The target is an ACT domain-containing protein from Pseudomonadaceae.

Target sequence: MLSLPTAPASRADHWHPRTAQLQACDMQFAIVAEAEADILGRLLAFFAQLQLVPHWLEVNRLGDDLLVQLRQPGLTPHRAEVIAQKMRSLVSVSSVELAHSPVP

Starting nanobody, numbered sequentially along the chain: EVQLVESGGGLVQPGGSLRLSCAASGFTFSDDNMSWVRQAPGKGLEWVATILAWNGKTDYVDSVKGRFTISRDNAKKSLYLQMNSLRAEDTAVYYCAKGIFFHGAEPYRGQGTLVTVSS

All structures and binding effects here are computed rather than measured, so they may be mistaken.

Trial 1 makes L52I and G104K in the nanobody and is predicted to bind far worse than the start, which remains the baseline. L52 in CDR2 rests against target V32, L62 and D65, while G104 in CDR3 has a backbone hydrogen bond with target R71. The variant has no reliable pose, so either the branching of isoleucine or the loss of glycine's flexibility could be responsible.

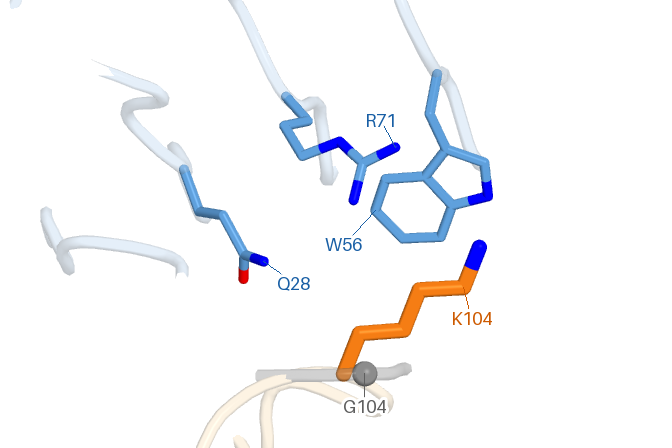
G104K beside target Q28, W56 and R71, with the old side chain gray, the new one orange and target residues blue. The close-ups each come from a single predicted structure, whose polar contacts are dashed; the text follows the consensus of the predictions, so the two can differ.

Trial 2, K57L with G99K, is predicted to destabilize the complex severely and is dropped. K57 in CDR2 lies against target L62 and forms a salt bridge with target D65, which leucine cannot do. G99 in CDR3 only grazes target E97, and there may be no room for lysine. Without a dependable model, the two effects stay unresolved.

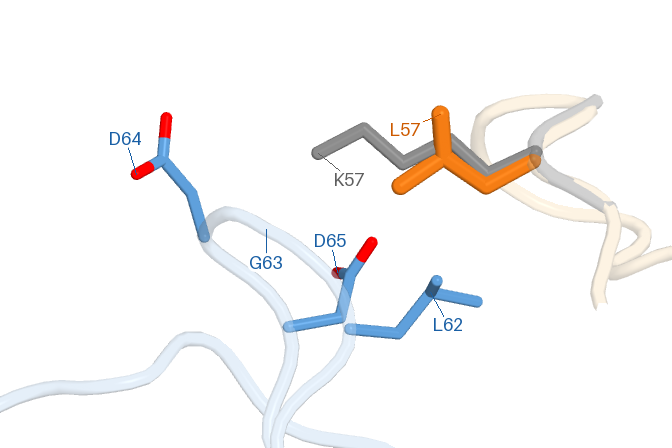
K57L laid onto the earlier pose, near target L62, G63, D64 and D65.

In trial 3, N55F and I100W give much worse predicted binding, and neither is kept. N55 in CDR2 hydrogen-bonds to target D65. I100 in CDR3 touches target A30 and Q69 and has a backbone hydrogen bond with target E97. The variant's placement is uncertain, but phenylalanine lacks the bonding amide, and tryptophan may be too bulky for the strand surface.

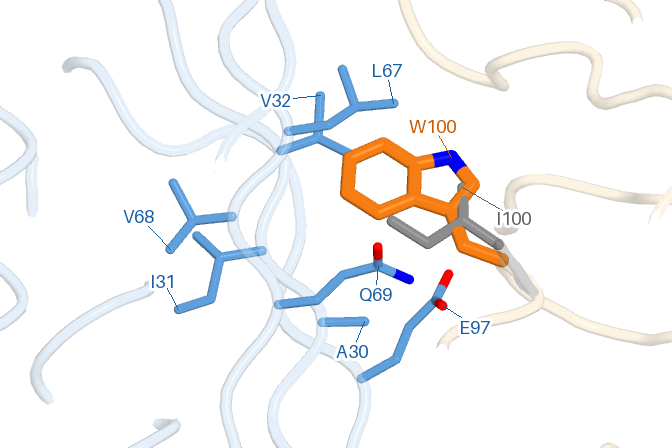
I100W laid onto the earlier pose, near target A30, V32, Q69 and E97.

Trial 4 combines F102D and H103W in CDR3 and is predicted to bind worse, so the baseline holds. F102 contacts target Q28, W56, Q69 and L70, while H103 leans on target W56 and makes a backbone hydrogen bond to target R71. No clear pose emerges. Putting a charge where a phenyl ring was packed is plausibly costly, though the larger ring at 103 may contribute.

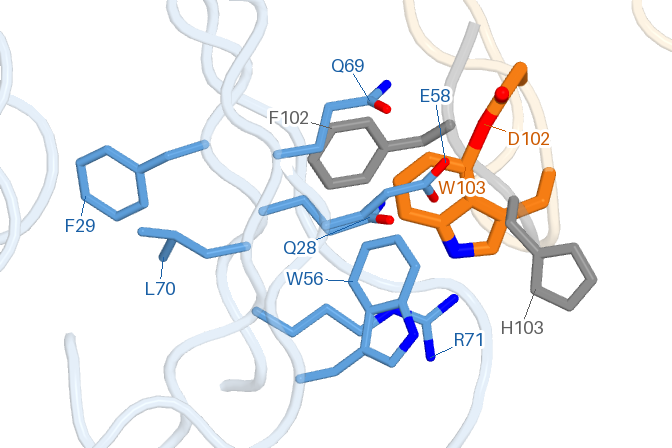
F102D and H103W laid onto the earlier pose, near target Q28, W56, Q69 and R71.

Trial 5, I100L alone, is predicted to stabilize the complex and becomes the baseline. Leucine retains the contact with target A30 and the backbone bond to target E97, but packs against E97 in place of target Q69. The pose shifts, and binder W54 gains a hydrogen bond to target S94. Since the two side chains are isomers, the benefit probably comes from shape: leucine branches farther from the backbone.

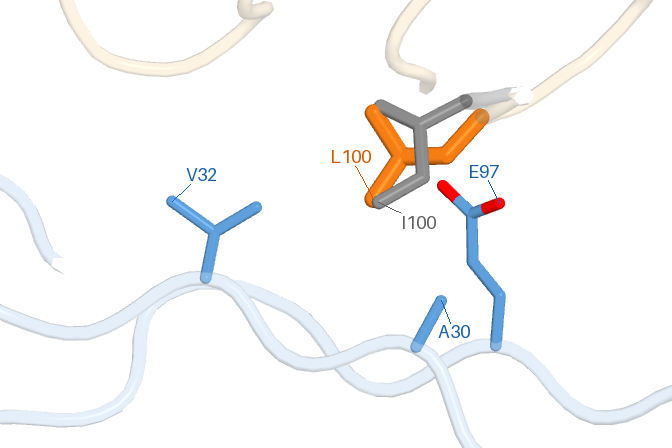
I100L near target A30, V32 and E97, with the old binder laid onto the new pose.

With H103L and A105N, trial 6 is predicted to bind worse and is set aside. A105 barely reaches target Q28 and A99, whereas N105 packs against and hydrogen-bonds to Q28. However, the backbone bonds from H103 to target Q28 and R71 disappear, L103 merely brushes target Q69, and binder F101 loses its backbone bond to Q69. The new contact apparently cannot make up for a loosened CDR3.

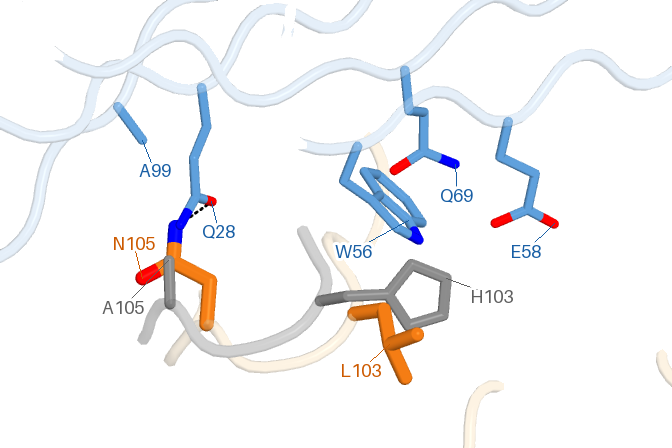
H103L and A105N with target Q28, W56, E58, Q69 and A99.

Trial 7 pairs W54N with F102D and is predicted to destabilize the complex greatly, leaving the baseline unchanged. W54 in CDR2 covers target E34, D65 and S94 and hydrogen-bonds to D65 and S94. In the shifted baseline, F102 sits on target Q28, A30, E97, L98 and A99. The variant cannot be placed reliably, perhaps because both mutations trade a broad aromatic surface for a small polar group.

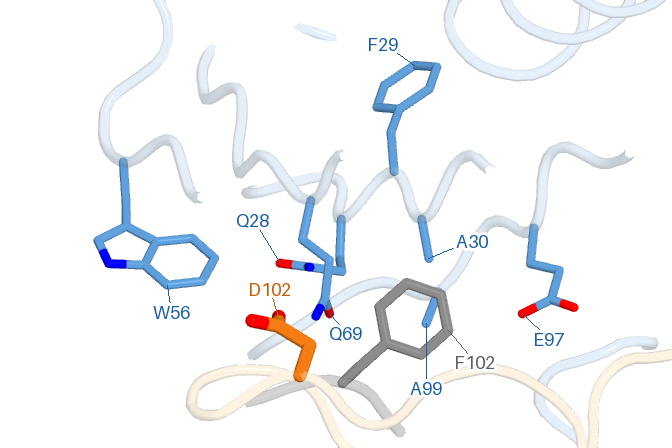
F102D with target Q28, A30, E97 and A99.

K57N and H103K, in trial 8, are predicted to bind better together, and both carry forward. N57 replaces the salt bridge to target D65 with a hydrogen bond, and K103 preserves the backbone bonds to target Q28 and R71. These contacts don't explain the gain, and neither mutation can be credited alone.

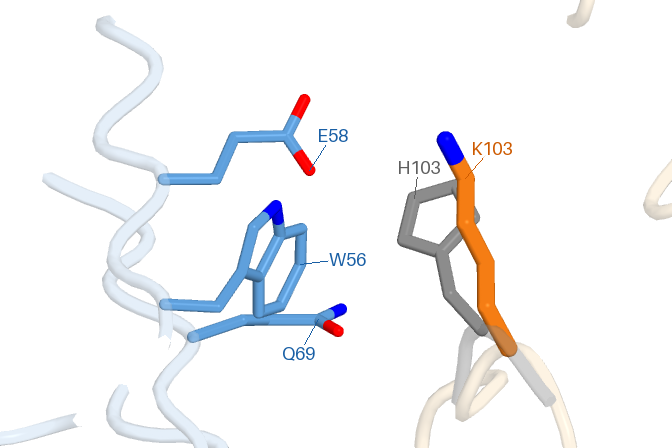
H103K with target W56, E58 and Q69.

Trial 9 tests N57Y, which is predicted to bind far worse, so asparagine stays. Tyrosine lies against target L62 and G63 and hydrogen-bonds to target D64 instead of D65. Binder L52 also loses contact with D65 while picking up target L62. This suggests that engaging D65 matters more than adding contacts around it.

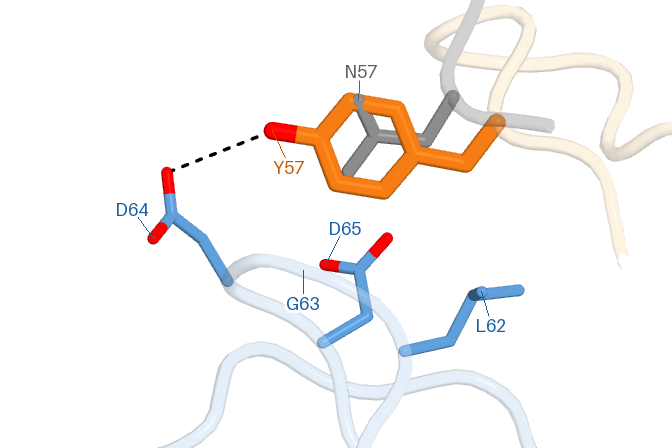
N57Y with target L62, G63, D64 and D65.

In trial 10, F102K is predicted to destabilize the complex sharply and is discarded. The baseline's phenyl ring spans target Q28, F29 and A30 on one side and target E97, L98 and A99 on the other. Lysine yields no trustworthy pose, but together with the aspartate variants it suggests that this patch disfavors charge of either sign.

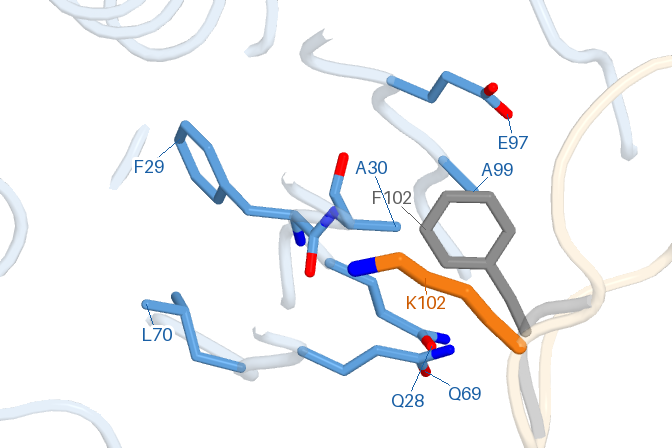
F102K laid onto the earlier pose, near target Q28, F29, A30, E97 and A99.

Trial 11 introduces N55G and L100V, and predicted binding is much worse. Glycine removes the amide that bonds to target D65, and valine may be too short to match leucine's packing on target A30 and E97. The pose is unresolved, so either loss could dominate. Both mutations are left behind.

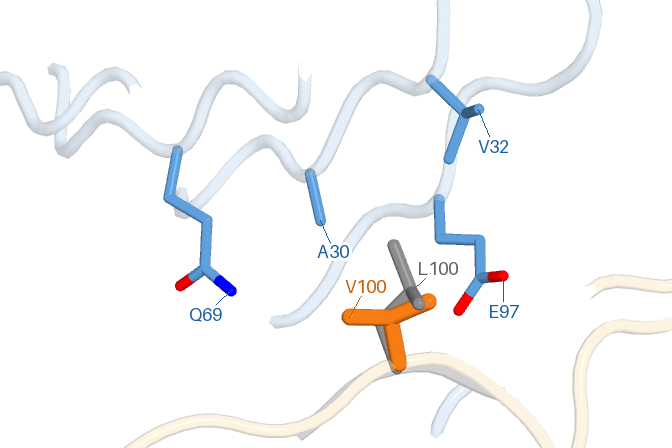
L100V laid onto the earlier pose, near target A30, V32, Q69 and E97.

Trial 12, N57R with F102I, is predicted to stabilize the complex and gives the new baseline. Arginine restores a salt bridge to target D65 and lies along target L62. I102 covers less than phenylalanine did but still meets target Q28, A30 and A99, and binder L100 now reaches target V32. The gain could come from the charge pairing, from a better CDR3 fit, or from both.

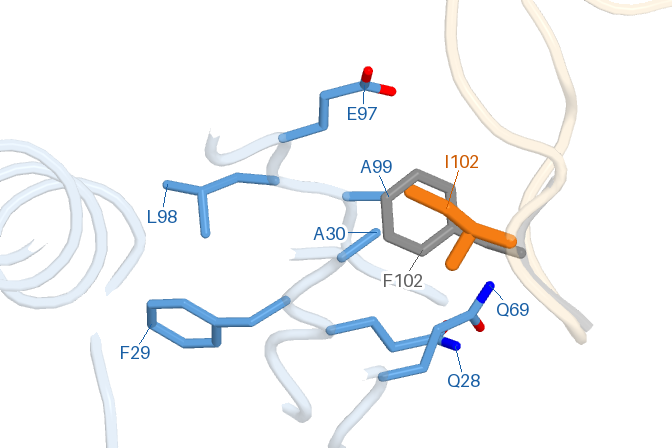
F102I with target Q28, F29, A30, E97, L98 and A99.

R57I, in trial 13, is predicted to bind far worse, and arginine is retained. Isoleucine might in principle pack against target L62, but it offers the carboxylate of target D65 no partner. Although the variant has no convincing pose, the result fits the leucine and tyrosine variants: position 57 seems to need a polar group that meets D65.

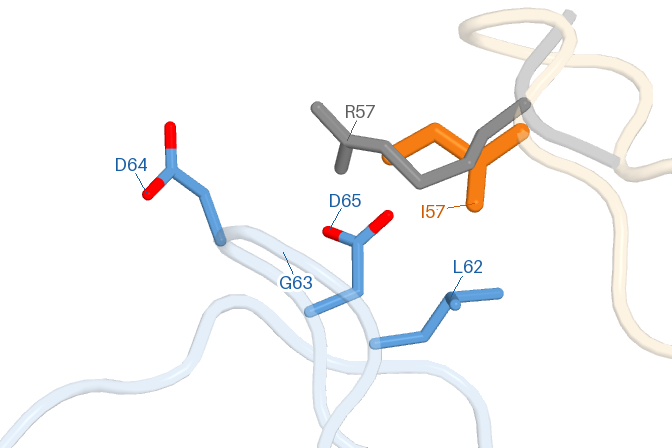
R57I with target L62, G63, D64 and D65.

Trial 14 makes L52D and F101H, which are predicted to destabilize the complex heavily and are not adopted. L52 sits against target V32 and D65, so aspartate would bring a negative charge next to a hydrophobic side chain and another acid. F101 has a backbone bond to target Q69 that histidine could also make, but the model is too uncertain to tell whether it survives.

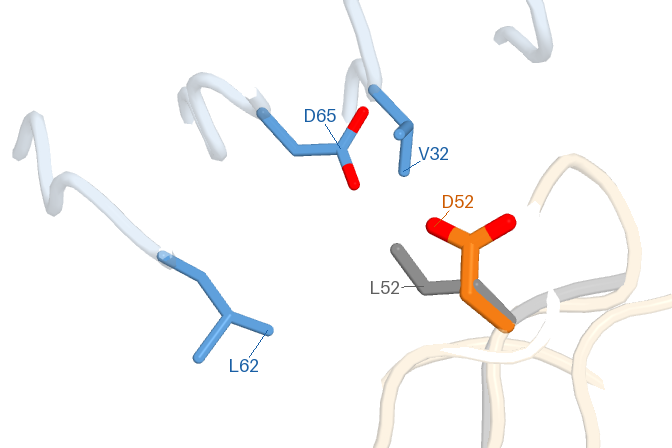
L52D laid onto the earlier pose, near target V32, L62 and D65.

Trial 15 is F101S alone, and it is predicted to bind much worse, so phenylalanine stays. Serine keeps the backbone bond to target Q69, yet binder K103 loses its backbone bond to target Q28. One reading is that the ring supports the shape of CDR3, which would make it important even without packing on the target.

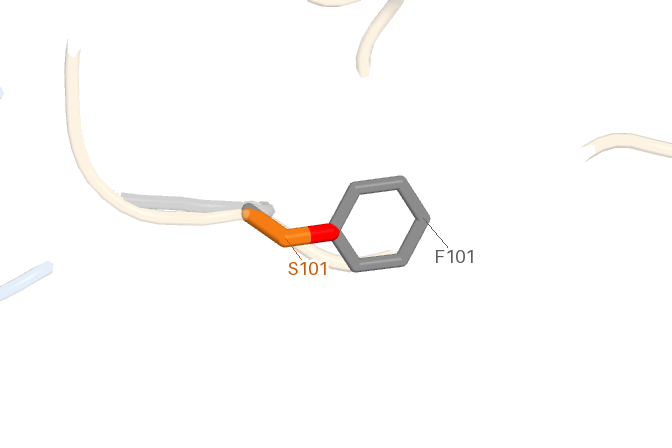
F101S, with no target residue close enough to be drawn.

In trial 16, W54M is predicted to destabilize the complex, and the baseline stands. Methionine still touches target S94, but the packing on target E34 and D65 is gone, as are the hydrogen bonds to D65 and S94. A flexible hydrophobic chain seems a poor substitute for indole, which offers both a flat face and an NH donor.

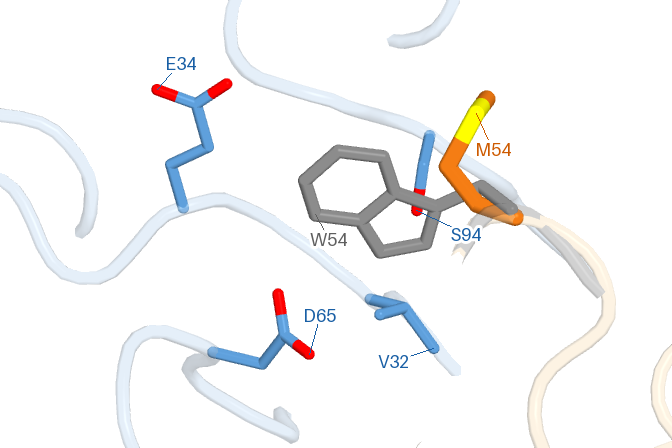
W54M with target V32, E34, D65 and S94.

Trial 17 combines N33E and L52I, is predicted to bind far worse, and is dropped. N33 in CDR1 hydrogen-bonds to target S95 and E97, so glutamate could be repelled by E97. Isoleucine may also disturb the fit of position 52 against target V32 and D65. There is no reliable pose, and neither mutation is tested alone.

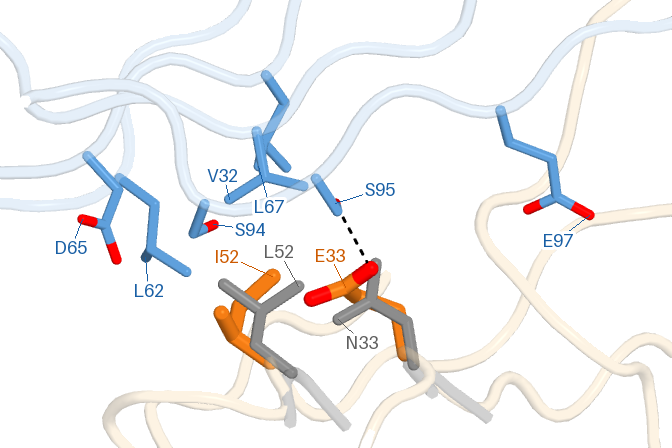
N33E and L52I with target V32, D65, S95 and E97.

The best design overall is that of trial 12. It differs from the start by K57R, I100L, F102I and H103K and is predicted to bind far better, with a confidently modelled interface.

Final sequence: EVQLVESGGGLVQPGGSLRLSCAASGFTFSDDNMSWVRQAPGKGLEWVATILAWNGRTDYVDSVKGRFTISRDNAKKSLYLQMNSLRAEDTAVYYCAKGLFIKGAEPYRGQGTLVTVSS

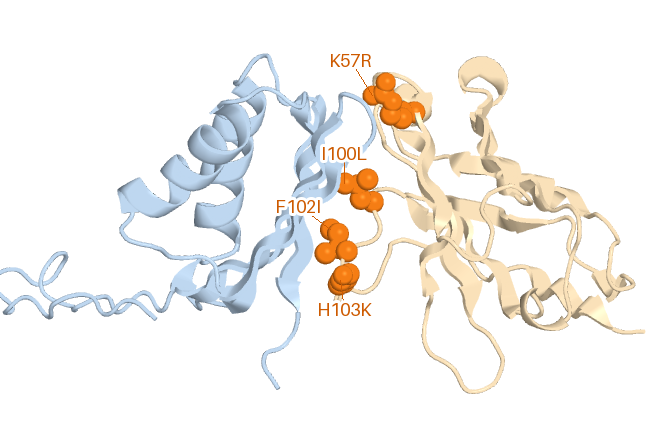
The whole final complex, with the target pale blue, the binder pale orange and side chains that differ from the start as orange spheres.

The predictions favor a binder whose CDR2 surrounds target D65. That means leucine at 52 for packing, tryptophan at 54 for both packing and hydrogen bonding, and asparagine at 55 as a polar partner. Position 57 needs a side chain that bonds to D65, with arginine in the best design also joining binder D59 against target L62. In CDR1, the neutral amide of N33 suits target S95 and E97.

Along the target's strands, they favor a CDR3 with leucine at 100 over target A30 and V32, phenylalanine at 101, and a hydrophobic residue such as isoleucine at 102. The loop is held by backbone bonds to target E97, Q69 and Q28, and in the final model binder K103 also forms a salt bridge with target E58.

The clearest things to avoid are isoleucine or tyrosine at binder position 57, a charge at 102, and loss of the rings at 54 or 101. Acids at 33 or 52, and tryptophan or valine at 100, also look unfavorable, though that evidence comes only from paired mutations.